A tryptophan on a loop marked the site on this target, a DUF402 domain-containing protein from an unclassified Mycolicibacterium. The starting antibody Fv met that residue with its CDR-H2.

Target sequence: MTTAAVVRFYLVRDGDGRVCWLAAVTGEGWSQRVYGWVPDLDAFVANDPLTLDCQIDRELSYEPLTAEQAADVVEAGLIGRLADDEGLHDLLRVMSAEPRRLDRGVLSGPGCVR

Starting Fv: VH: QVQLQESGPGLVKPSETLSLTCTVSGGSISSGSYLWGWIRQPPGKGLEWIGSILNPEFILYNPSLKSRVTISVDTSKNQFSLKMNSMTAADTAVYYCARLRQAIGKSPINLLNLYFDYWGQGTLVTVSS VL: QSALTQPPSVSGAPGQRVAISCTGSSANIGKGSYFHWYQQLPRTAPKLLIYGNNKRPSGVPDRFSGSQSGTSASLVITGLQPEDEADYFCQSFDNSLKVAVFGTGTKVTVL

Modelled complex:
């Protein structure tokens, strides 16, 4: 029997309590990598600043979600399209060029918790 | 408070490998709170970032140098190191080690904005036969 | 080719104001990218002068200030002092190439 890879989900808020990201996190310790949901691309895209925040500063808050709750966040459109905010167009360009991604299918996988 | 000191050979022959070490005092590499990096400056010229390390599984390299550069950390000695293969005369420069931080704000959470807050004194490396 | 362009030199008399521009050559260095500045005194290592566009680390005099507009940044030195004679470099991060990019450098001469 092959154990499915564990993907953990978080709703990420800034210091003002505003929702910034739906994050998908893989790996443990130093292998930990954070991916942010990008509706424009229908994918979780590698987010190195969040990976650094998780490993170093933790200035953002990370609320754990089940895979079902994360799927609800996606379907509700809580994370807005980057294209709809002029201040995020540079970010959209960077995210569009980023090859490290997780398929939205990770939302349907088993949500192993550690 | 934090101090960085480069050490290694000042002379390297063409085609050989440069090996430099940076010793950190007044702070700990193992805390995982900063990235540690290498920058070089050819005599009379500008600065070029070589690469930076957070930990053995999170290393950023300048794409133009990546094929011949390895950066590593030795937490037991509070040191990090640079190896650069296939040295040529064009690689003659002062080599600096430095500590890096991420500039923080709402926009920077979305993008890398790394800067170099403490620098070593530098060590000249000459590539000559 | 990612580069940050600075004037090669600027000069001023003691007490005067000088400004150093730093201009990105691509959209990769745009709004959302922060600019940082370093002072390099002769035969010494660079020293952080300004980070996050306009923040001064402890020990940097308030006559040094930074600002950013679009893909350009500016370092301003007011009340120019003889000890300010140095090279000044801007720096930013190109997120598409994942590379720290330094400016071409500006020599400040105090007359």
């Amino acid at each position: 029997m092959t154990t499915a890879a564990v993907v953990r989900f978080y709703l990420v808020r800034d210091g003002d309590g505003r929702v910034c990201w739906l994050a998908a996190v893989t790996g443990e310790g130093w292998s930990q990598r954070v991916y942010g949901w990008v509706p424009d691309l229908d994918a979780f895209v590698a987010n190195d600043p969040l990976t650094l925040d998780c490993q170093i500063d933790r200035e953002l808050s990370y609320e754990p979600l089940t895979a079902e709750q994360a799927a609800d966040v996606v379907e509700a459109g809580l994370i807005g399209r980057l294209a709809d905010d002029e201040g995020l167009h540079d970010l959209l360009r960077v995210m569009s060029a980023e090859p490290r991604r997780l398929d939205r299918g990770v939302l349907s996988g088993p949500g192993c918790v550690r | 408070q934090v101090q960085l000191q480069e050490s290694g050979p000042g002379l390297v022959k063409p085609s050989e490998t440069l090996s430099l070490t940076c010793t950190v005092s007044g702070g700990s590499i193992s805390s995982g709170s900063y990235l540690w990096g290498w920058i070089r400056q050819p005599p009379g010229k500008g600065l070029e970032w070589i690469g930076s390390i957070l930990n053995p599984e999170f290393i950023l390299y300048n794409p133009s140098l990546k094929s011949r550069v390895t950066i590593s950390v030795d937490t037991s000695k509070n040191q990090f190191s640079l190896k650069m293969n296939s040295m040529t005369a064009a690689d003659t420069a002062v080599y600096y080690c430095a500590r890096l931080r991420q500039a923080i704000g709402k926009s920077p959470i979305n993008l890398l904005n790394l800067y170099f807050d403490y620098w070593g004194q530098g060590t000249l490396v000459t590539v000559s036969s | 080719q990612s580069a940050l362009t600075q004037p090669p030199s600027v000069s001023g008399a003691p007490g005067q104001r000088v400004a150093i521009s730093c201009t990105g050559s691509s959209a990769n260095i745009g709004k959302g990218s922060y600019f940082h500045w370093y002072q390099q005194l002769p035969r010494t290592a660079p020293k952080l002068l300004i980070y996050g566009n306009n923040k001064r680390p402890s020990g940097v005099p308030d006559r040094f200030s930074g600002s950013q507009s679009g893909t350009s940044a500016s370092l301003v030195i007011t009340g120019l002092q003889p000890e300010d004679e140095a090279d000044y470099f801007c720096q930013s991060f190109d997120n598409s190439l994942k590379v720290a990019v330094f400016g071409t450098g500006t020599k400040v001469t105090v007359l």

Numbering runs sequentially along each chain, not by an antibody scheme. The structures were predicted, and every outcome came from comparing computed interfaces, with nothing measured.

The heavy chain reached from that tryptophan, target W30, across target D48 to L60, while the light chain lay mainly along target D90 to E98. Each mutant was built on, and compared with, the reference, meaning the best design so far.

## Mutant 1: CDR-H2 and H3

Heavy-chain F58Y, I104T and L112K changed residues that lay against target D48/T51/L52, E59 and D48/P49, respectively. Predicted binding was far weaker. The mutant could not be placed reliably, so its contacts were unknown, but making hydrophobic contact residues more polar may have spoiled their packing.

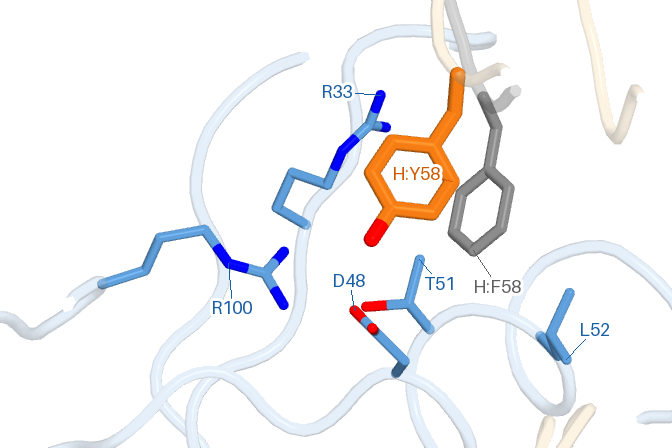
Heavy-chain F58Y overlaid on the reference pose, with the old side chain gray, the new one orange, and target R33, D48, T51, L52 and R100 blue. These views use one predicted model apiece and draw its polar contacts as dashes; the discussion ignores those that don't recur across predictions.

## Mutant 2: Adjacent CDR-H2 positions

Heavy-chain E57D shortened a glutamate that touched target W30 and hydrogen-bonded to S31, while heavy-chain F58L removed the ring over target D48, T51 and L52. Predicted affinity decreased sharply. No dependable pose emerged; perhaps the smaller side chains fell short of their partners.

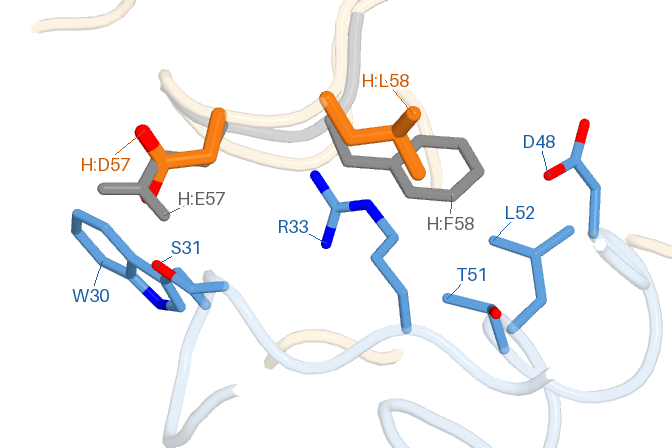
Heavy-chain E57D and F58L overlaid on the reference pose near target W30, S31, T51 and L52.

## Mutant 3: Proline and phenylalanine

Heavy-chain P56V replaced the proline against target W30, and heavy-chain F58M the ring on target D48, T51 and L52. This was a much poorer predicted binder. Its placement was uncertain, though losing either the proline's rigidity or the flat aromatic face could have been responsible.

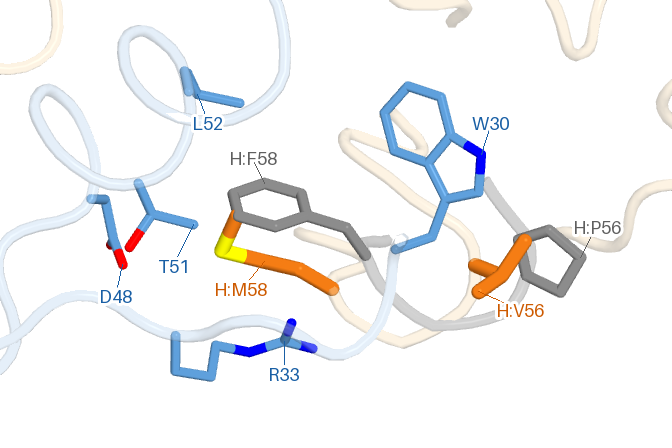
Heavy-chain P56V and F58M with target W30, D48, T51 and L52.

## Mutant 4: Two tryptophans

Heavy-chain E57W and F58W put indoles where the glutamate had met target W30, S31 and R33, and the phenylalanine target D48, T51 and L52. The modelled interaction got much weaker. Without a trustworthy structure, neither substitution could be singled out, although adjacent tryptophans may have crowded the loop.

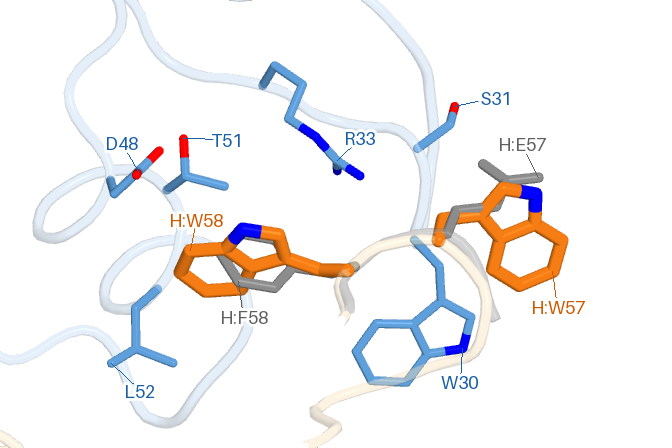
Heavy-chain E57W and F58W with target W30, S31, R33 and L52.

## Mutant 5: Proline and leucine

Heavy-chain P56S and L111H altered residues resting on target W30 and L91, respectively. The mutant underperformed badly in silico. Its binding mode was unresolved; polar groups plausibly suited these hydrophobic partners less well.

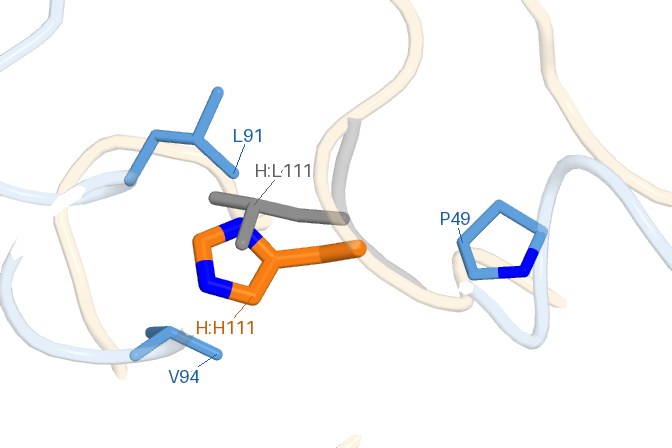
Heavy-chain L111H with target P49, L91 and V94.

## Mutant 6: Across both chains

Heavy-chain Y34L and L112M came with light-chain K98R. The tyrosine had grazed target I56, the leucine had covered target D48 and P49, and the lysine had formed salt bridges with target D48 and E98, close to R100. Predicted affinity fell steeply. No reliable contacts were available to explain why, and arginine had preserved the charge.

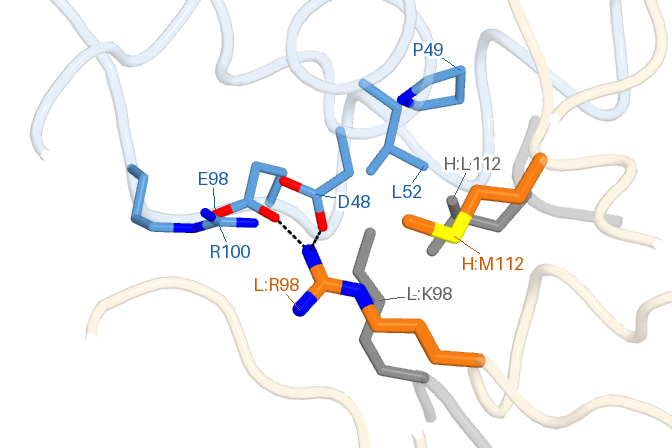
Light-chain K98R and heavy-chain L112M with target D48, P49, E98 and R100.

## Mutant 7: CDR-H3 and L3

Heavy-chain Q102Y and I104K were combined with light-chain S96T. The glutamine had skimmed target P49, the isoleucine had leaned on target E59, and the serine had hydrogen-bonded to target R93. Predicted binding was stronger, and this mutant replaced the starting design as the reference.

The tyrosine settled on target P49, and the lysine formed salt bridges with target D57 and E59. The threonine made only glancing contacts and lost the hydrogen bond. A positive charge facing an acidic loop was a likely benefit, though no substitution was tested alone.

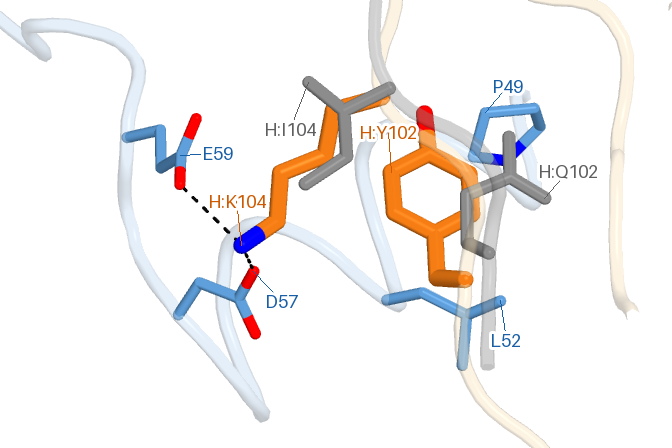
Heavy-chain Q102Y and I104K with target P49, L52, D57 and E59.

## Mutant 8: Leucine and asparagine

Heavy-chain L54V trimmed a leucine touching target Q55 and I56, and heavy-chain N55D replaced an amide that met target W30 and hydrogen-bonded to Q55. The modelled interaction became far weaker. No convincing pose was found, but aspartate's side chain cannot donate a hydrogen bond, and burying its charge may have been costly.

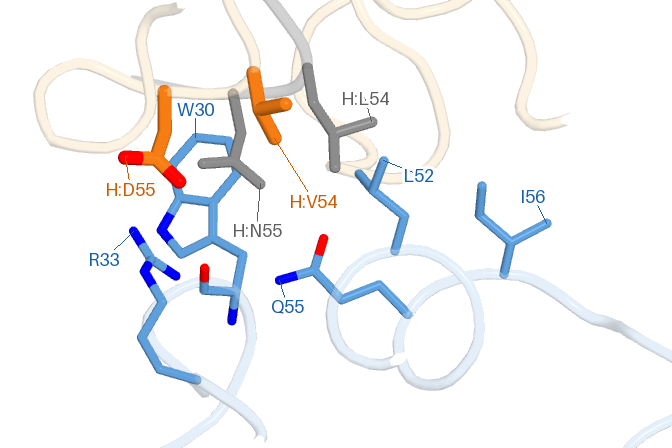
Heavy-chain L54V and N55D with target W30, Q55 and I56.

## Mutant 9: Within CDR-H3

Heavy-chain Y102D, K104Y and I109F replaced the ring on target P49, the lysine paired with target D57 and E59, and an isoleucine brushing target W21. Predicted affinity decreased.

The pose shifted. The aspartate only grazed target L52, the new tyrosine found no consistent partner, and the phenylalanine merely brushed target W21. Removing a positive charge and adding a negative one probably suited this acidic surface poorly.

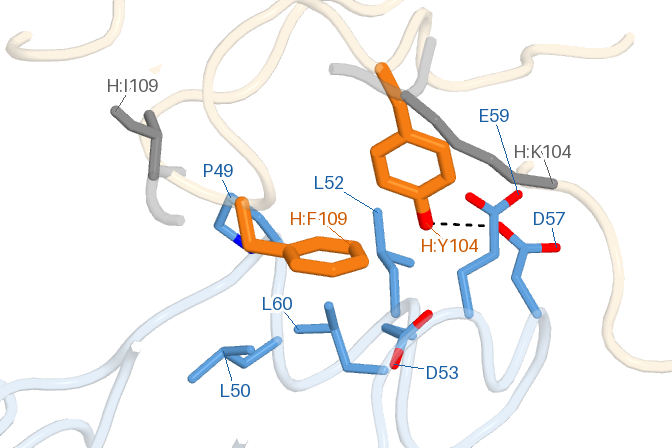
Heavy-chain K104Y and I109F with target D53, D57, E59 and L60.

## Mutant 10: CDR-H3 and L1

Heavy-chain Y102W enlarged the ring on target P49, while light-chain G30V added a side chain where glycine had scarcely reached target D90. The mutant outperformed the reference in silico and took its place.

The indole spanned target P49, L52 and D53, and the valine contacted target D90 and V94. Heavy-chain K104 gained a salt bridge to target D53, although heavy-chain L111 left target L91 and V94. Both larger side chains appeared to cover more helical surface, and either could have helped.

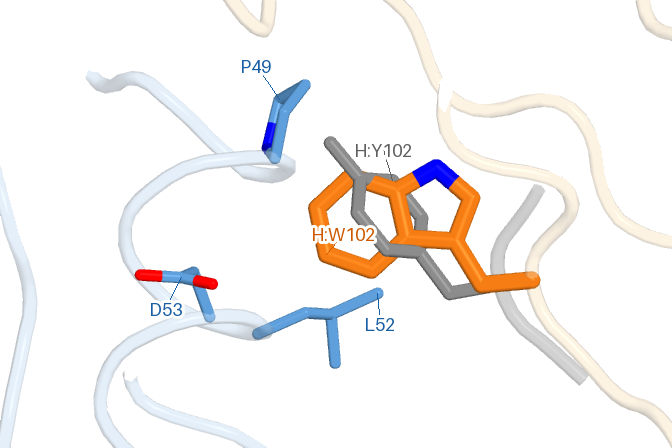
Heavy-chain Y102W with target P49, L52 and D53.

## Mutant 11: Tryptophan and asparagine

Heavy-chain W102V replaced the indole across target P49, L52 and D53, and light-chain N95M changed a residue against target V94. The result was a poorer predicted binder.

Methionine kept that contact, but valine managed only a slight touch on target I56, and heavy-chain K104 lost its bridge to target D53. The missing aromatic surface seemed the likelier cause.

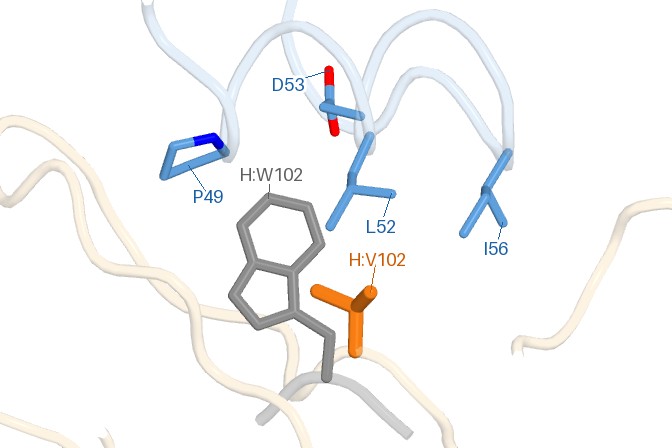
Heavy-chain W102V with target P49, L52, D53 and I56.

## Mutant 12: Two lysines

Heavy-chain K104N replaced the lysine bridging target D53, D57 and E59, and light-chain K98H the one paired with target E98. Predicted binding weakened greatly.

Asparagine hydrogen-bonded to target E59 and histidine to target D48, but the salt bridges were gone, and heavy-chain F58 slipped off target L52. Hydrogen bonds apparently could not replace charge pairing at one or both sites.

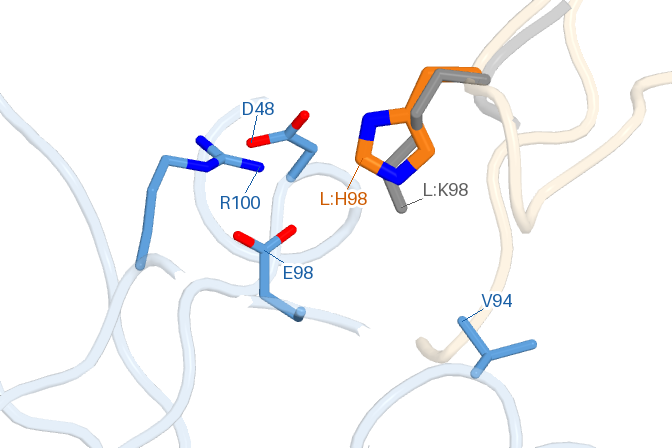
Light-chain K98H with target D48, V94, E98 and R100.

## Mutant 13: Within CDR-H1

Heavy-chain G32L and S33I enlarged residues that had lightly touched target I56, the glycine also reaching target Q55. This mutant underperformed in silico. Leucine now lay against target I56, while isoleucine remained marginal. These contacts did not explain the loss; the loop may have preferred small residues.

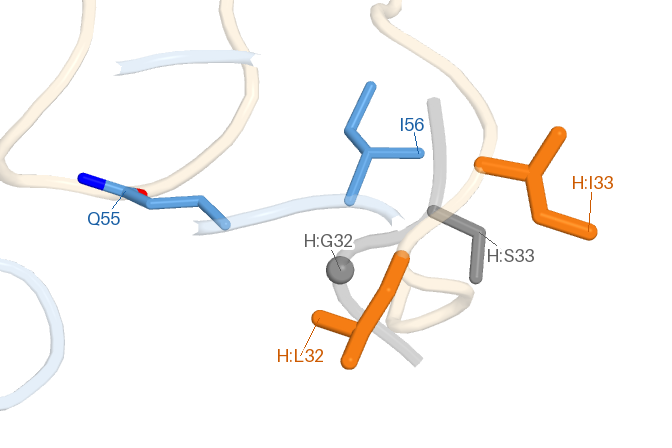
Heavy-chain G32L and S33I with target Q55 and I56.

## Mutant 14: Leucine and phenylalanine

Heavy-chain L54I reshaped the side chain on target Q55 and I56, and heavy-chain F58W enlarged the ring then contacting target T51 and L52. Predicted affinity increased, making this the reference.

Tryptophan kept those partners and added target R33 and D48, whereas isoleucine only skimmed target L52. Heavy-chain P108 also moved from target C20 onto W21 and L88. The broader ring plausibly helped, although it was not isolated. Its presence in mutant 4 suggested that heavy-chain E57W, or the combination, had caused that earlier loss.

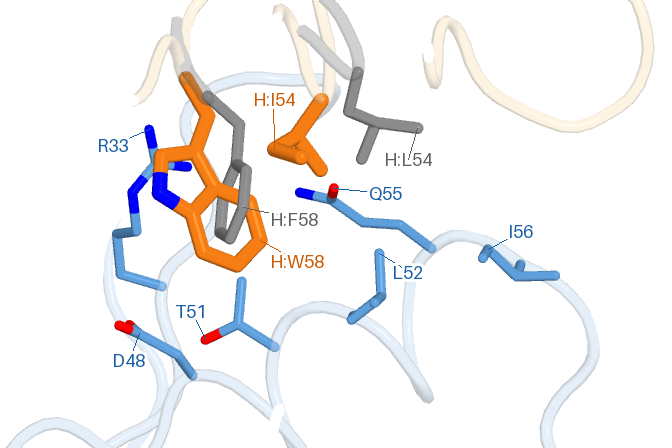
Heavy-chain L54I and F58W with target R33, D48, T51, L52, Q55 and I56.

## Mutant 15: Proline and tryptophan

Heavy-chain P56K replaced the proline on target W30, and heavy-chain W58F reverted the indole covering target R33, D48, T51 and L52. The modelled interaction got far weaker.

Lysine had no lasting contact, phenylalanine retained only target T51 and L52, and heavy-chain N55 lost its hydrogen bond to target Q55. Since phenylalanine had served in earlier references, losing the proline probably contributed.

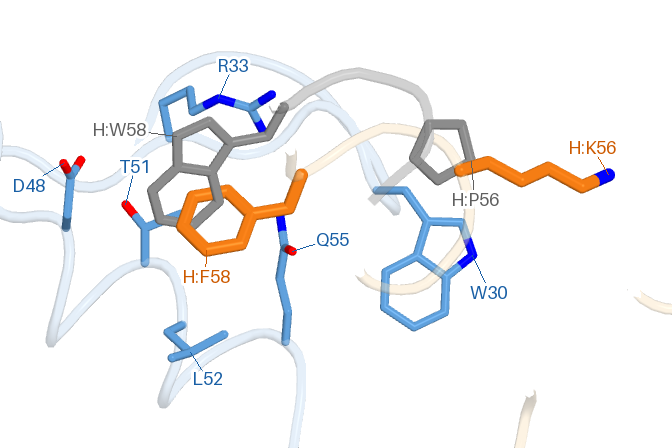
Heavy-chain P56K and W58F with target W30, R33, D48, T51 and L52.

## Mutant 16: Serine, leucine and lysine

Heavy-chain S107L and L112V accompanied light-chain K31N. The serine had contacted target C20, the leucine target D48 and P49, and the lysine target G87 and D90. Predicted binding was much weaker.

The new leucine added target L60, but valine lost target D48, and asparagine lost target G87 while keeping the backbone hydrogen bond to D90. Heavy-chain P108 also left target W21. Scattered packing losses, perhaps with the missing charge near target D90, seemed to outweigh the gain.

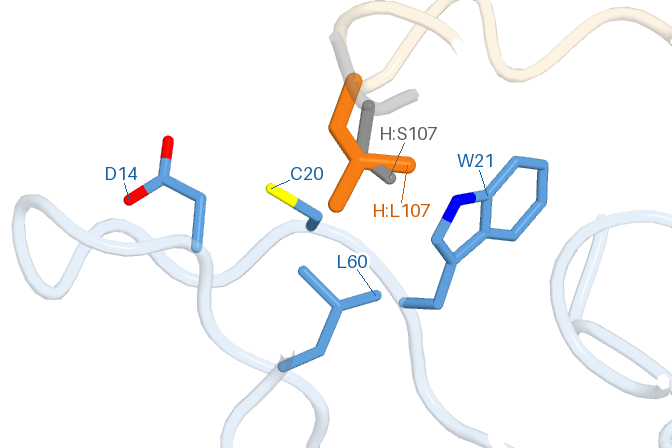
Heavy-chain S107L with target D14, C20, W21 and L60.

## What the predictions favored

Mutant 14 was best overall, a far better predicted binder than the start, with a confidently modelled interface. It carried heavy-chain L54I, F58W, Q102W and I104K, plus light-chain G30V and S96T.

Final Fv: VH: QVQLQESGPGLVKPSETLSLTCTVSGGSISSGSYLWGWIRQPPGKGLEWIGSIINPEWILYNPSLKSRVTISVDTSKNQFSLKMNSMTAADTAVYYCARLRWAKGKSPINLLNLYFDYWGQGTLVTVSS VL: QSALTQPPSVSGAPGQRVAISCTGSSANIVKGSYFHWYQQLPRTAPKLLIYGNNKRPSGVPDRFSGSQSGTSASLVITGLQPEDEADYFCQSFDNTLKVAVFGTGTKVTVL

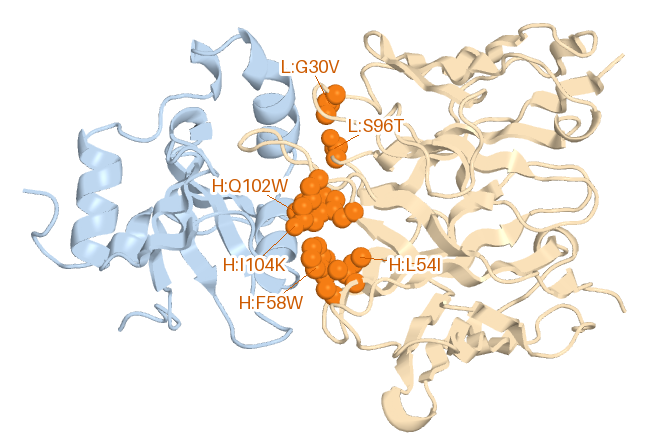
The final complex, with the target pale blue, the antibody pale orange, and side chains differing from the start as orange spheres.

Because substitutions always came in groups, preferences at single positions remained inferences. The predictions favored broad aromatics on the helix around target L52, with tryptophans at heavy-chain 58 and 102. They also favored lysines facing the neighboring acids: heavy-chain 104 for target D53 and E59, and light-chain 98 for target D48 and E98.

Around this core, they favored keeping the amide, proline and glutamate of heavy-chain N55, P56 and E57 against target W30, and heavy-chain L112 on target D48 and P49. A small hydrophobic side chain at light-chain 30 suited target D90 and V94.

The changes to avoid, by these predictions, were removing the paired lysines, shrinking the aromatics, replacing heavy-chain P56 or L112, and adding bulk at heavy-chain 32 and 33.